Design review of a minibinder against an Edaphocola NUDIX hydrolase

The target was a NUDIX hydrolase from Edaphocola, possibly a single domain of the full protein. The site spread across strands, loops and helices and mixed aromatic, aliphatic and charged side chains.

Target sequence: MSTLFNVRVYGIVINEQQEVLLSEEQYGKHHFVKFPGGGLDYGEGAIECIHREFEEELCLRIKHCTHFYTTDFFQKSMMDDTQIISIYYIVELEEGQEIPAHSDTGILYFHPINESLESKLSLPIDKVVGRMLENKV

Starting binder, 76 residues: QSAADLARRFFDLFFADGDLFFNLDEDVQAMFQRFVRQPPADFDYSSEEFERFMSYFEEKLEEQERELEEYLARRQ

Modelled complex:
């Protein structure tokens, strides 16, 4: 069990106003803001994964995606004894789609890529990615 | 939304070593087990056990953030 890996794939969607798509999940009064995505299933590649996650969770179709970042430090899962690798893609959506206000897991909205983005994100690795985006804008 | 989906949500949220769950007290562990097995509409997000778990989880996230920042600073 200690030699297992868990791979997570996330999409970074940036609109023309230089805002990034975030997913906010609520559990009672607690809110967690993250990039949309999820776990890699056996039998699919990372690009297939982000297409599937966007279709399943967001009802959105991807036109093109480009690798942005893969974690280069050790991450261990909270729930079991697996190692986590997180992969982030810049995602271009097919034209003519509406971003739903709600996903399976929470609400979706665009947030400016500015100095407040890092603090808006809830998870440590997402904050690092948010800072990377702030530096490129 | 199934209990399995909710468990995946919490699993996807966590960056921690593998002993976080075992360091929780027994009633918080029991609450977490009920959380991952109940339909979302039936779960009581206002319970004291849930609030203790969320408080512990948030403290752990802050600790991980500090550890990650220290790691990244040493690499640069």
């Amino acid at each position: 069990m200690s030699t297992l890996f868990n791979v997570r794939v996330y999409g970074i969607v940036i609109n023309e106003q230089q805002e990034v798509l975030l997913s906010e999940e609520q559990y009672g009064k607690h809110h967690f803001v993250k990039f949309p995505g999820g776990g890699l299933d056996y039998g699919e590649g990372a690009i297939e994964c982000i297409h599937r996650e966007f279709e399943e969770e967001l009802c959105l179709r991807i036109k093109h995606c480009t690798h942005f970042y893969t974690t280069d430090f050790f991450q261990k899962s909270m729930m079991d004894d697996t190692q986590i690798i997180s992969i982030y893609y810049i995602v271009e959506l097919e034209e003519g789609q509406e971003i739903p206000a709600h996903s399976d897991t929470g609400i979706l909205y665009f947030h400016p890529i500015n100095e407040s983005l890092e603090s808006k994100l809830s998870l440590p690795i997402d904050k690092v990615v948010g800072r990377m985006l702030e530096n490129k804008v | 939304q199934s209990a399995a989906d909710l468990a995946r949500r919490f699993f996807d949220l966590f960056f921690a070593d593998g002993d976080l769950f075992f360091n929780l007290d027994e009633d918080v562990q029991a609450m977490f087990q009920r959380f991952v097995r109940q339909p979302p509409a039936d779960f009581d997000y206002s319970s004291e056990e849930f609030e203790r778990f969320m408080s512990y989880f948030e403290e752990k996230l802050e600790e991980q953030e500090r550890e990650l920042e220290e790691y990244l600073a040493r690499r640069q």

Every structure and every effect on binding described here was computed, not measured.

In the starting model, the binder's first and third helices supplied most of the interface. They lay against target Tyr27, His30 and Phe32, and the third continued past target Leu123, Pro124, Val128 and Phe73. Each variant was made from, and compared with, the best design so far, called the incumbent.

According to the prediction, the L6I+F10A+L61F variant bound the target worse than the incumbent. Binder Phe10 had rested against target Tyr27, which binder Leu6 only grazed, and binder Leu61 against target Leu123 and Pro124. The variant could not be placed reliably, so its contacts were unknown. Removing an aromatic ring from the first helix or crowding one into the third could each have been responsible.

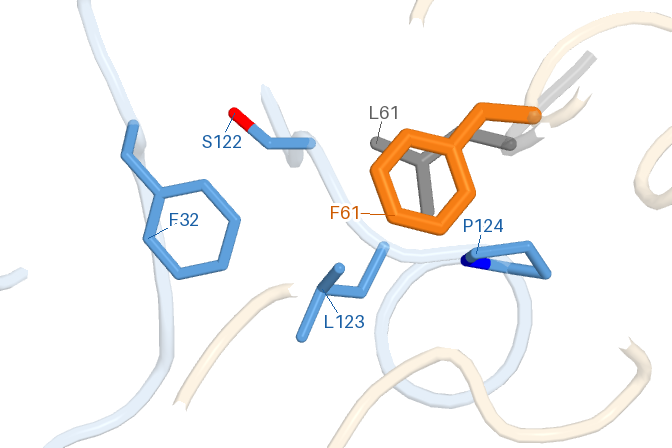
Binder L61F is shown near target Phe32, Leu123 and Pro124, with the old side chain gray, the new one orange and target residues blue. Only one of the repeated predictions is pictured each time, with dashes for its possible hydrogen bonds; a bond that most other predictions lack is treated as absent in the text.

The predicted effect of F21M+E51Q+L72I on binding was a reduction. In the binder's third helix, Glu51 had hydrogen-bonded to target His30 and Leu72 had touched target Val128, while binder loop residue Phe21 had no lasting partner. No dependable model emerged, but the lost charge might have weakened the hydrogen bond, or branched isoleucine might have fitted the helix less well.

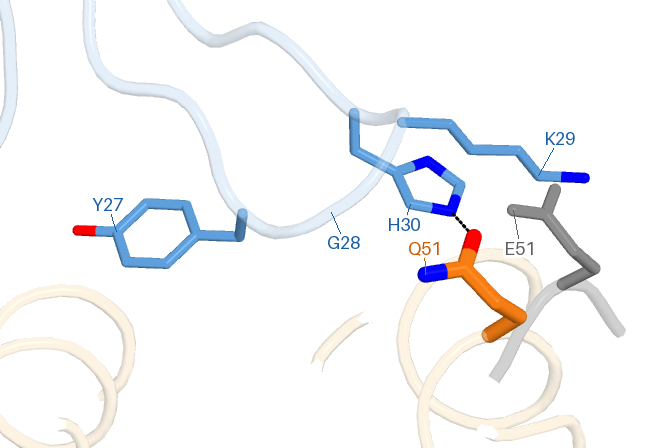
Binder E51Q is shown with target Tyr27, Gly28, Lys29 and His30.

With F11Y+D12L+Y45F in place, computed binding stayed level, and the incumbent was retained. Binder position 11 still met target Met79, and binder loop position 45 still met target Tyr27 and Gly28, suggesting that neither contact depended on a hydroxyl. Binder Leu12 gave up the aspartate's marginal contacts. Nearby, binder Arg9 lost its salt bridge to target Glu25, and binder Leu13 moved from target Phe32 and Leu123 to Lys34.

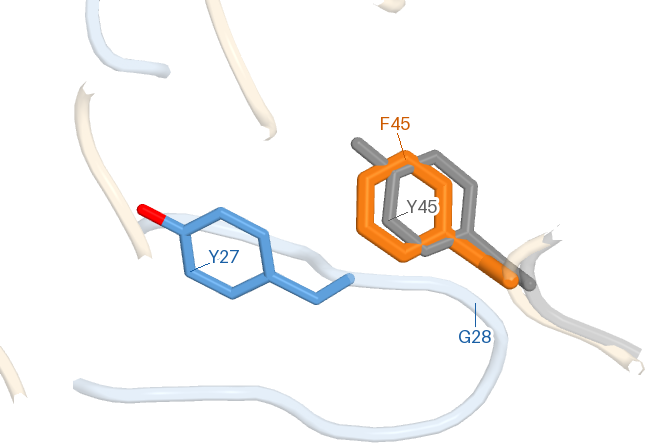
Binder Y45F is shown beside target Tyr27 and Gly28.

The R9H+D17E+F50Y+E69Q variant was predicted to bind worse than the incumbent. Binder Arg9 had formed salt bridges with target Glu25 and Glu57, and binder Glu69 with target Arg131. Binder Phe50 had leaned on target Tyr27, and binder Asp17 had skimmed the target loop around Met78. Histidine and glutamine are poor substitutes in ion pairs, which offered one explanation, although no trustworthy complex was available to check it.

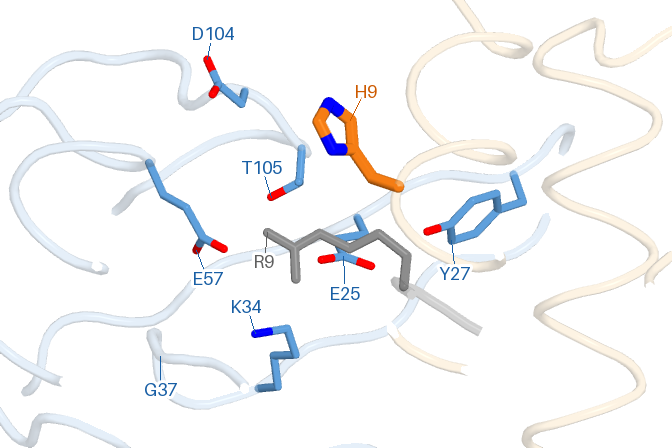
Binder R9H is laid onto the earlier design's pose, near target Glu25, Lys34, Glu57 and Thr105.

The modelled effect of D12E+F21Y, judged against the incumbent, was neutral. Neither binder position held the target firmly before or after, which probably made these conservative swaps easy to tolerate. The binder shifted, its Arg9 parting from target Glu25 and its Leu13 from target Phe32 and Leu123. Neither swap was kept.

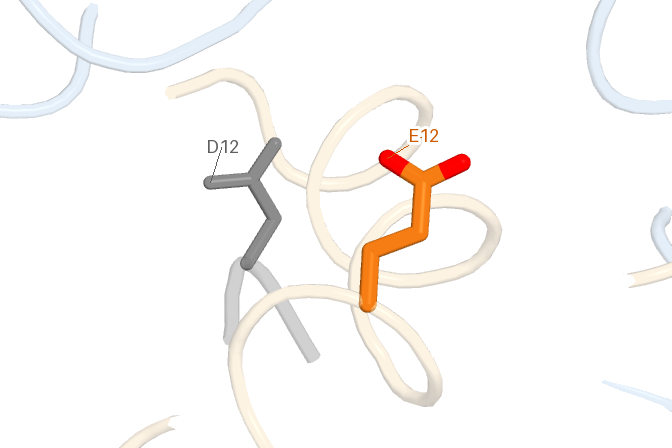
Binder D12E is shown with the old binder laid onto the new pose and no target residue close enough to draw.

With L13W+F14M+F57W+Q64V in place, predicted binding fell. Binder Leu13 and Phe57 had both contacted target Phe32, the former also reaching target Leu123, whereas binder Phe14 and Gln64 had little or no contact. The new arrangement was uncertain. Placing bulky tryptophans around the same target ring may have overfilled that space, though the other swaps could not be excluded.

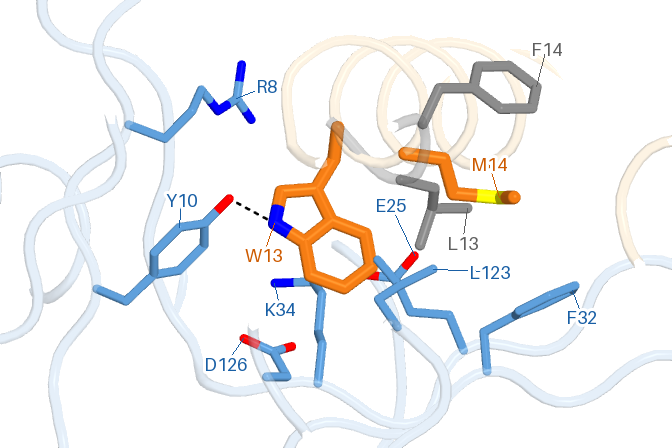
Binder L13W and F14M are shown with target Glu25, Phe32, Lys34 and Leu123.

According to the prediction, L61I+E65P bound worse than the incumbent. Binder Leu61 had covered target Leu123 and Pro124, and binder Glu65 had lain along target Pro124 and Lys127, close to the like-charged Glu118. Proline lacks the amide hydrogen that a helix needs, so distortion of the third helix plausibly outweighed any relief of repulsion. The model was too uncertain to confirm this.

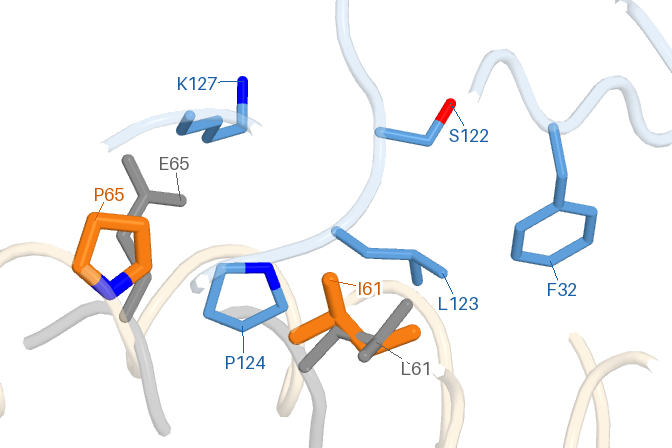
Binder L61I and E65P are shown with target Leu123, Pro124 and Lys127.

The computed effect of D17A+D19V+S46D on binding was an improvement. In the loop after the binder's first helix, Asp17 had only brushed the target and Asp19 had made no sustained contact. Now Ala17 sat against target Met78, while Val19 met target Lys76 and Met78 and formed a backbone-to-backbone hydrogen bond with that lysine. Carboxylates are costly to bury, so small nonpolar side chains probably let the loop approach more closely.

Binder position 46, in another loop, stayed out of the interface. The binder also repositioned, pairing its Arg8 with target Glu57 and bringing its Phe15 against target Asn6 and Arg8. No swap was tested alone, and all three passed into the new incumbent.

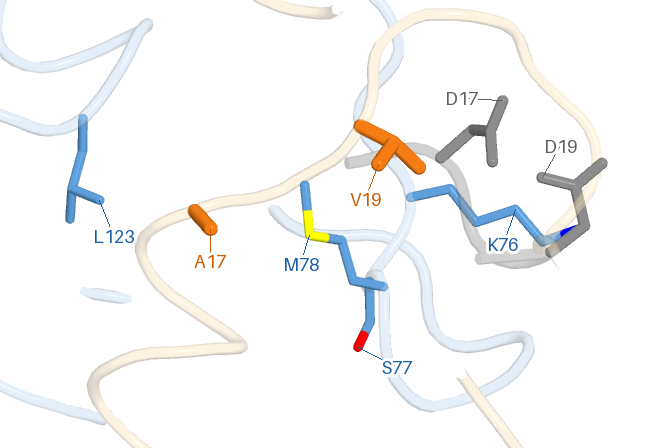
Binder D19V and D17A are shown near target Lys76, Ser77 and Met78, with the old binder laid onto the new pose.

With F15S+L20F+L24P+E58A in place, expected binding held steady, and the incumbent stood. Binder Ser15 only grazed target Asn6, Arg8, Ser77 and Met79, where phenylalanine had packed. Binder Pro24 lost the leucine's contact with target Met78, and binder Ala58 lost the glutamate's contacts with target His30 and Phe32. Binder position 20 kept target Phe73. New contacts may have compensated, as binder Arg9 reached target Tyr27 and the backbone of binder Asp12 hydrogen-bonded to target Arg8.

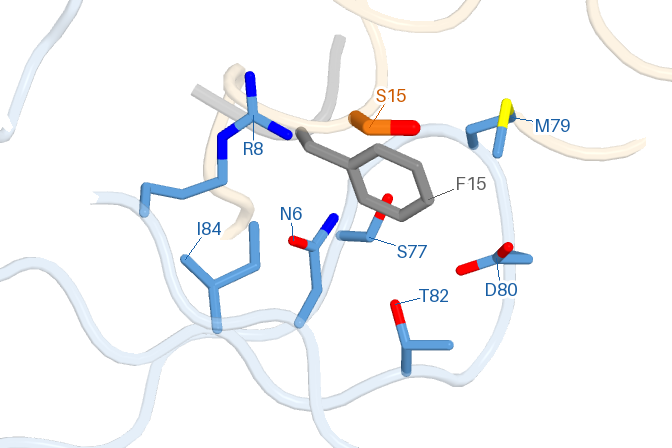
Binder F15S is shown with target Asn6, Arg8, Ser77 and Met79.

The A16G+L20F variant was predicted to bind no differently from the incumbent and was set aside. Binder position 16, at the end of the first helix, touched the target lightly in either form, and target Phe73 again accepted phenylalanine in place of binder Leu20. Binder Phe15 lost packing on target Asn6, Arg8 and Ser77, perhaps offset by new hydrogen bonds from the binder backbone to target Asn6 and Arg8.

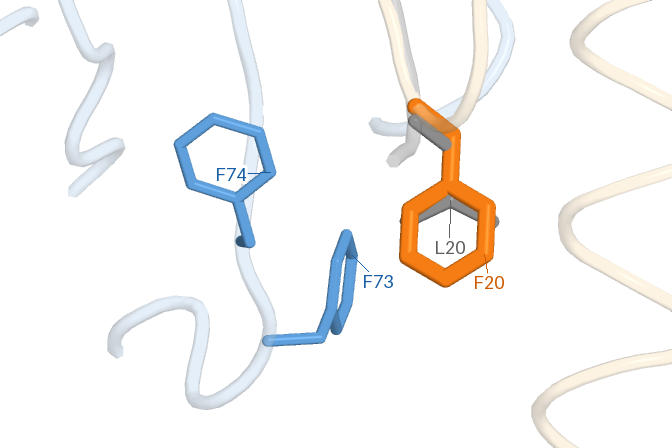
Binder L20F is shown beside target Phe73 and Phe74.

The predicted effect of F50N+E65M+L68F+E69D was a large reduction in binding. All four swaps lay in the binder's third helix, where Leu68 had nestled among target Phe73, Pro124 and Val128. Binder Phe50 had met target Tyr27, while binder Glu65 and Glu69 had met target Lys127 and Arg131, respectively. Without a credible bound structure, lost aromatic packing, crowding at binder position 68 and an acid too short for its salt bridge all remained possible causes.

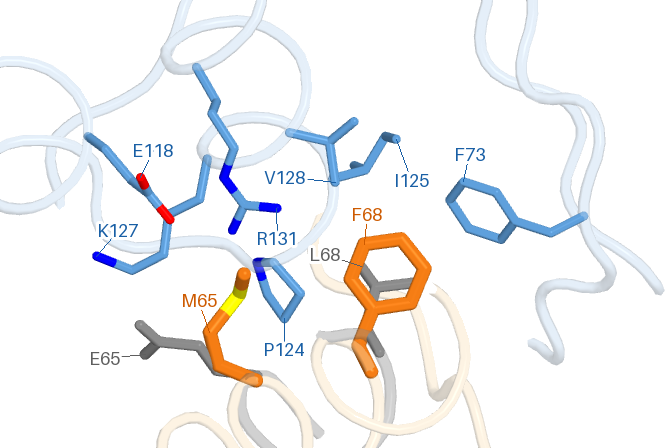
Binder L68F and E65M are shown with target Phe73, Pro124, Lys127 and Val128.

With Q1M+L6Q+Y45F+Q64T in place, modelled binding rose. Binder Leu6 had lacked a steady partner, but Gln6 hydrogen-bonded to the backbone of target Gln26 and lay against target Tyr27, a pairing that suits an amide on a flexible stem. Binder Thr64 settled onto target Pro124, which glutamine had hardly reached. Binder Met1 came just within reach of target Asp104, and binder Phe45 kept target Tyr27 but left Gly28.

Elsewhere, the backbones of binder Phe15 and Ala17 gained hydrogen bonds to target Ser77 and Met78, respectively, while binder Arg8 lost target Glu57. The swaps at binder positions 6 and 64 offered the clearest new contacts, but their shares were not isolated. All four were carried forward.

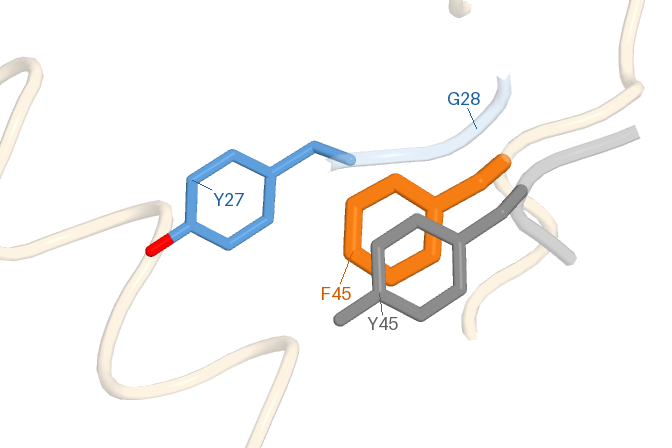
Binder Y45F is shown with target Tyr27 and Gly28.

According to the prediction, L13T+A17V+F45Y+F50L bound worse than this incumbent. Binder Thr13 traded the leucine's packing on target Phe32, Lys34 and Leu123 for hydrogen bonds to target Glu25 and Tyr27. Binder Leu50 lost the phenylalanine's hold on target Tyr27 and His30, binder Gln6 lost its contacts, and binder Glu51 lost a salt bridge to target Lys29. These losses apparently outweighed the gains, which included binder Val17 reaching target Leu123 and binder Tyr45 regaining target Gly28.

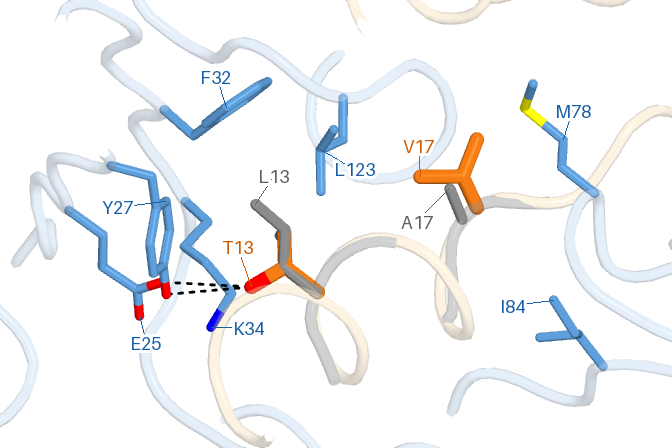
Binder A17V and L13T are shown with target Glu25, Tyr27, Phe32, Met78 and Leu123.

The computed effect of F10E+F57V+L68Y+R75Y was a steep drop in binding. Binder Phe10 had contacted target Tyr27, binder Phe57 had spanned target Phe32 and Met78, and binder Arg75 had paired with target Asp72. The swaps removed those rings and that positive charge, and again put an aromatic in place of binder Leu68. Any of these could have hurt, and the variant yielded no reliable pose to distinguish them.

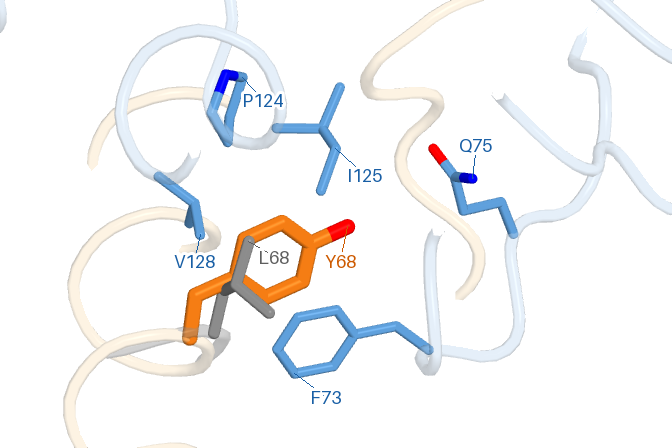
Binder L68Y is shown with target Phe73, Pro124 and Val128.

With Q6K+E51D in place, predicted binding stayed level, leaving the incumbent unchanged. Binder Lys6 reproduced the glutamine's contacts with target Tyr27 and the Gln26 backbone. Binder Asp51 preserved the salt bridge to target Lys29 and the hydrogen bond to target His30, so both positions seemed to depend more on chemical role than on exact length. A salt bridge returned between binder Glu69 and target Arg131, along with proximity to acidic target Glu118.

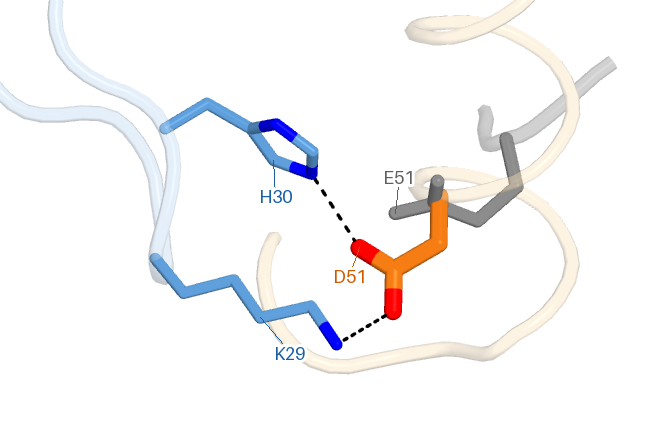
Binder E51D is shown beside target Lys29 and His30.

The F11L+F15S variant was predicted to bind far better than the incumbent, and replaced it. In the binder's first helix, Phe11 had no stable contact, and Leu11 only brushed target Met79. Binder Ser15 gave up the ring's packing on target Asp80 but retained target Met79 and the backbone hydrogen bond to target Ser77. It also hydrogen-bonded to target Asn6 through both backbone and side chain. Binder Phe32 lost contact with target Met79.

A small hydroxyl side chain plausibly suited this polar spot. However, F15S had appeared earlier in a neutral variant without these bonds, so any benefit probably depended on F11L or the intervening changes, or had been masked by its earlier companions.

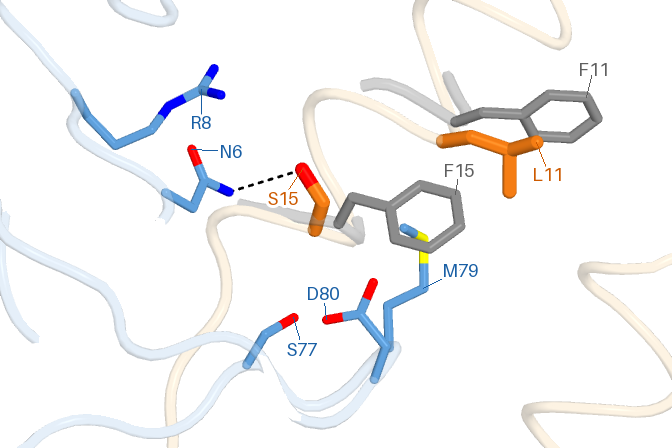
Binder F15S and F11L are shown with target Asn6, Ser77, Met79 and Asp80.

That variant was the best design overall. It carried Q1M+L6Q+F11L+F15S+D17A+D19V+Y45F+S46D+Q64T, had a confidently modelled interface, and was predicted to bind far better than the start.

Final binder sequence: MSAADQARRFLDLFSAAGVLFFNLDEDVQAMFQRFVRQPPADFDFDSEEFERFMSYFEEKLEETERELEEYLARRQ

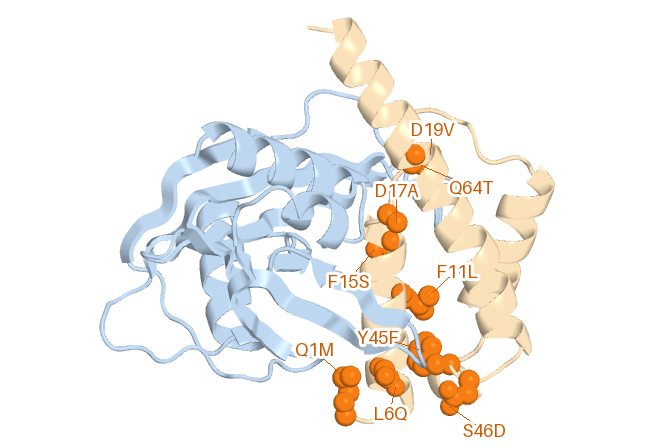
The whole final complex is shown with the target pale blue, the binder pale orange and the side chains that differ from the start as orange spheres.

Taken together, the predictions favored a binder that closely followed the target loop from Lys76 to Met79. That meant small nonpolar side chains at binder positions 17 and 19, backbone hydrogen bonds to the loop, and binder Ser15, alongside Leu11, reaching target Asn6. They also favored keeping binder aromatics at 10, 45 and 50 around target Tyr27, binder Leu13 and Phe57 on target Phe32, and binder Leu61, Thr64, Leu68 and Leu72 along the target's Pro124 and Val128 surface. The preferred designs had a hydrogen-bond donor at binder position 6, an acid at 51 facing target Lys29 and His30, and binder arginines at 9 and 75 facing target Glu57 and Asp72.

The predictions went against variants that put aromatics at binder positions 61 or 68, tryptophans at 13 and 57, threonine at 13 or proline in the third helix, or that removed the rings at 10 or 50. Because every variant combined swaps, these cautions applied most firmly to the combinations tried.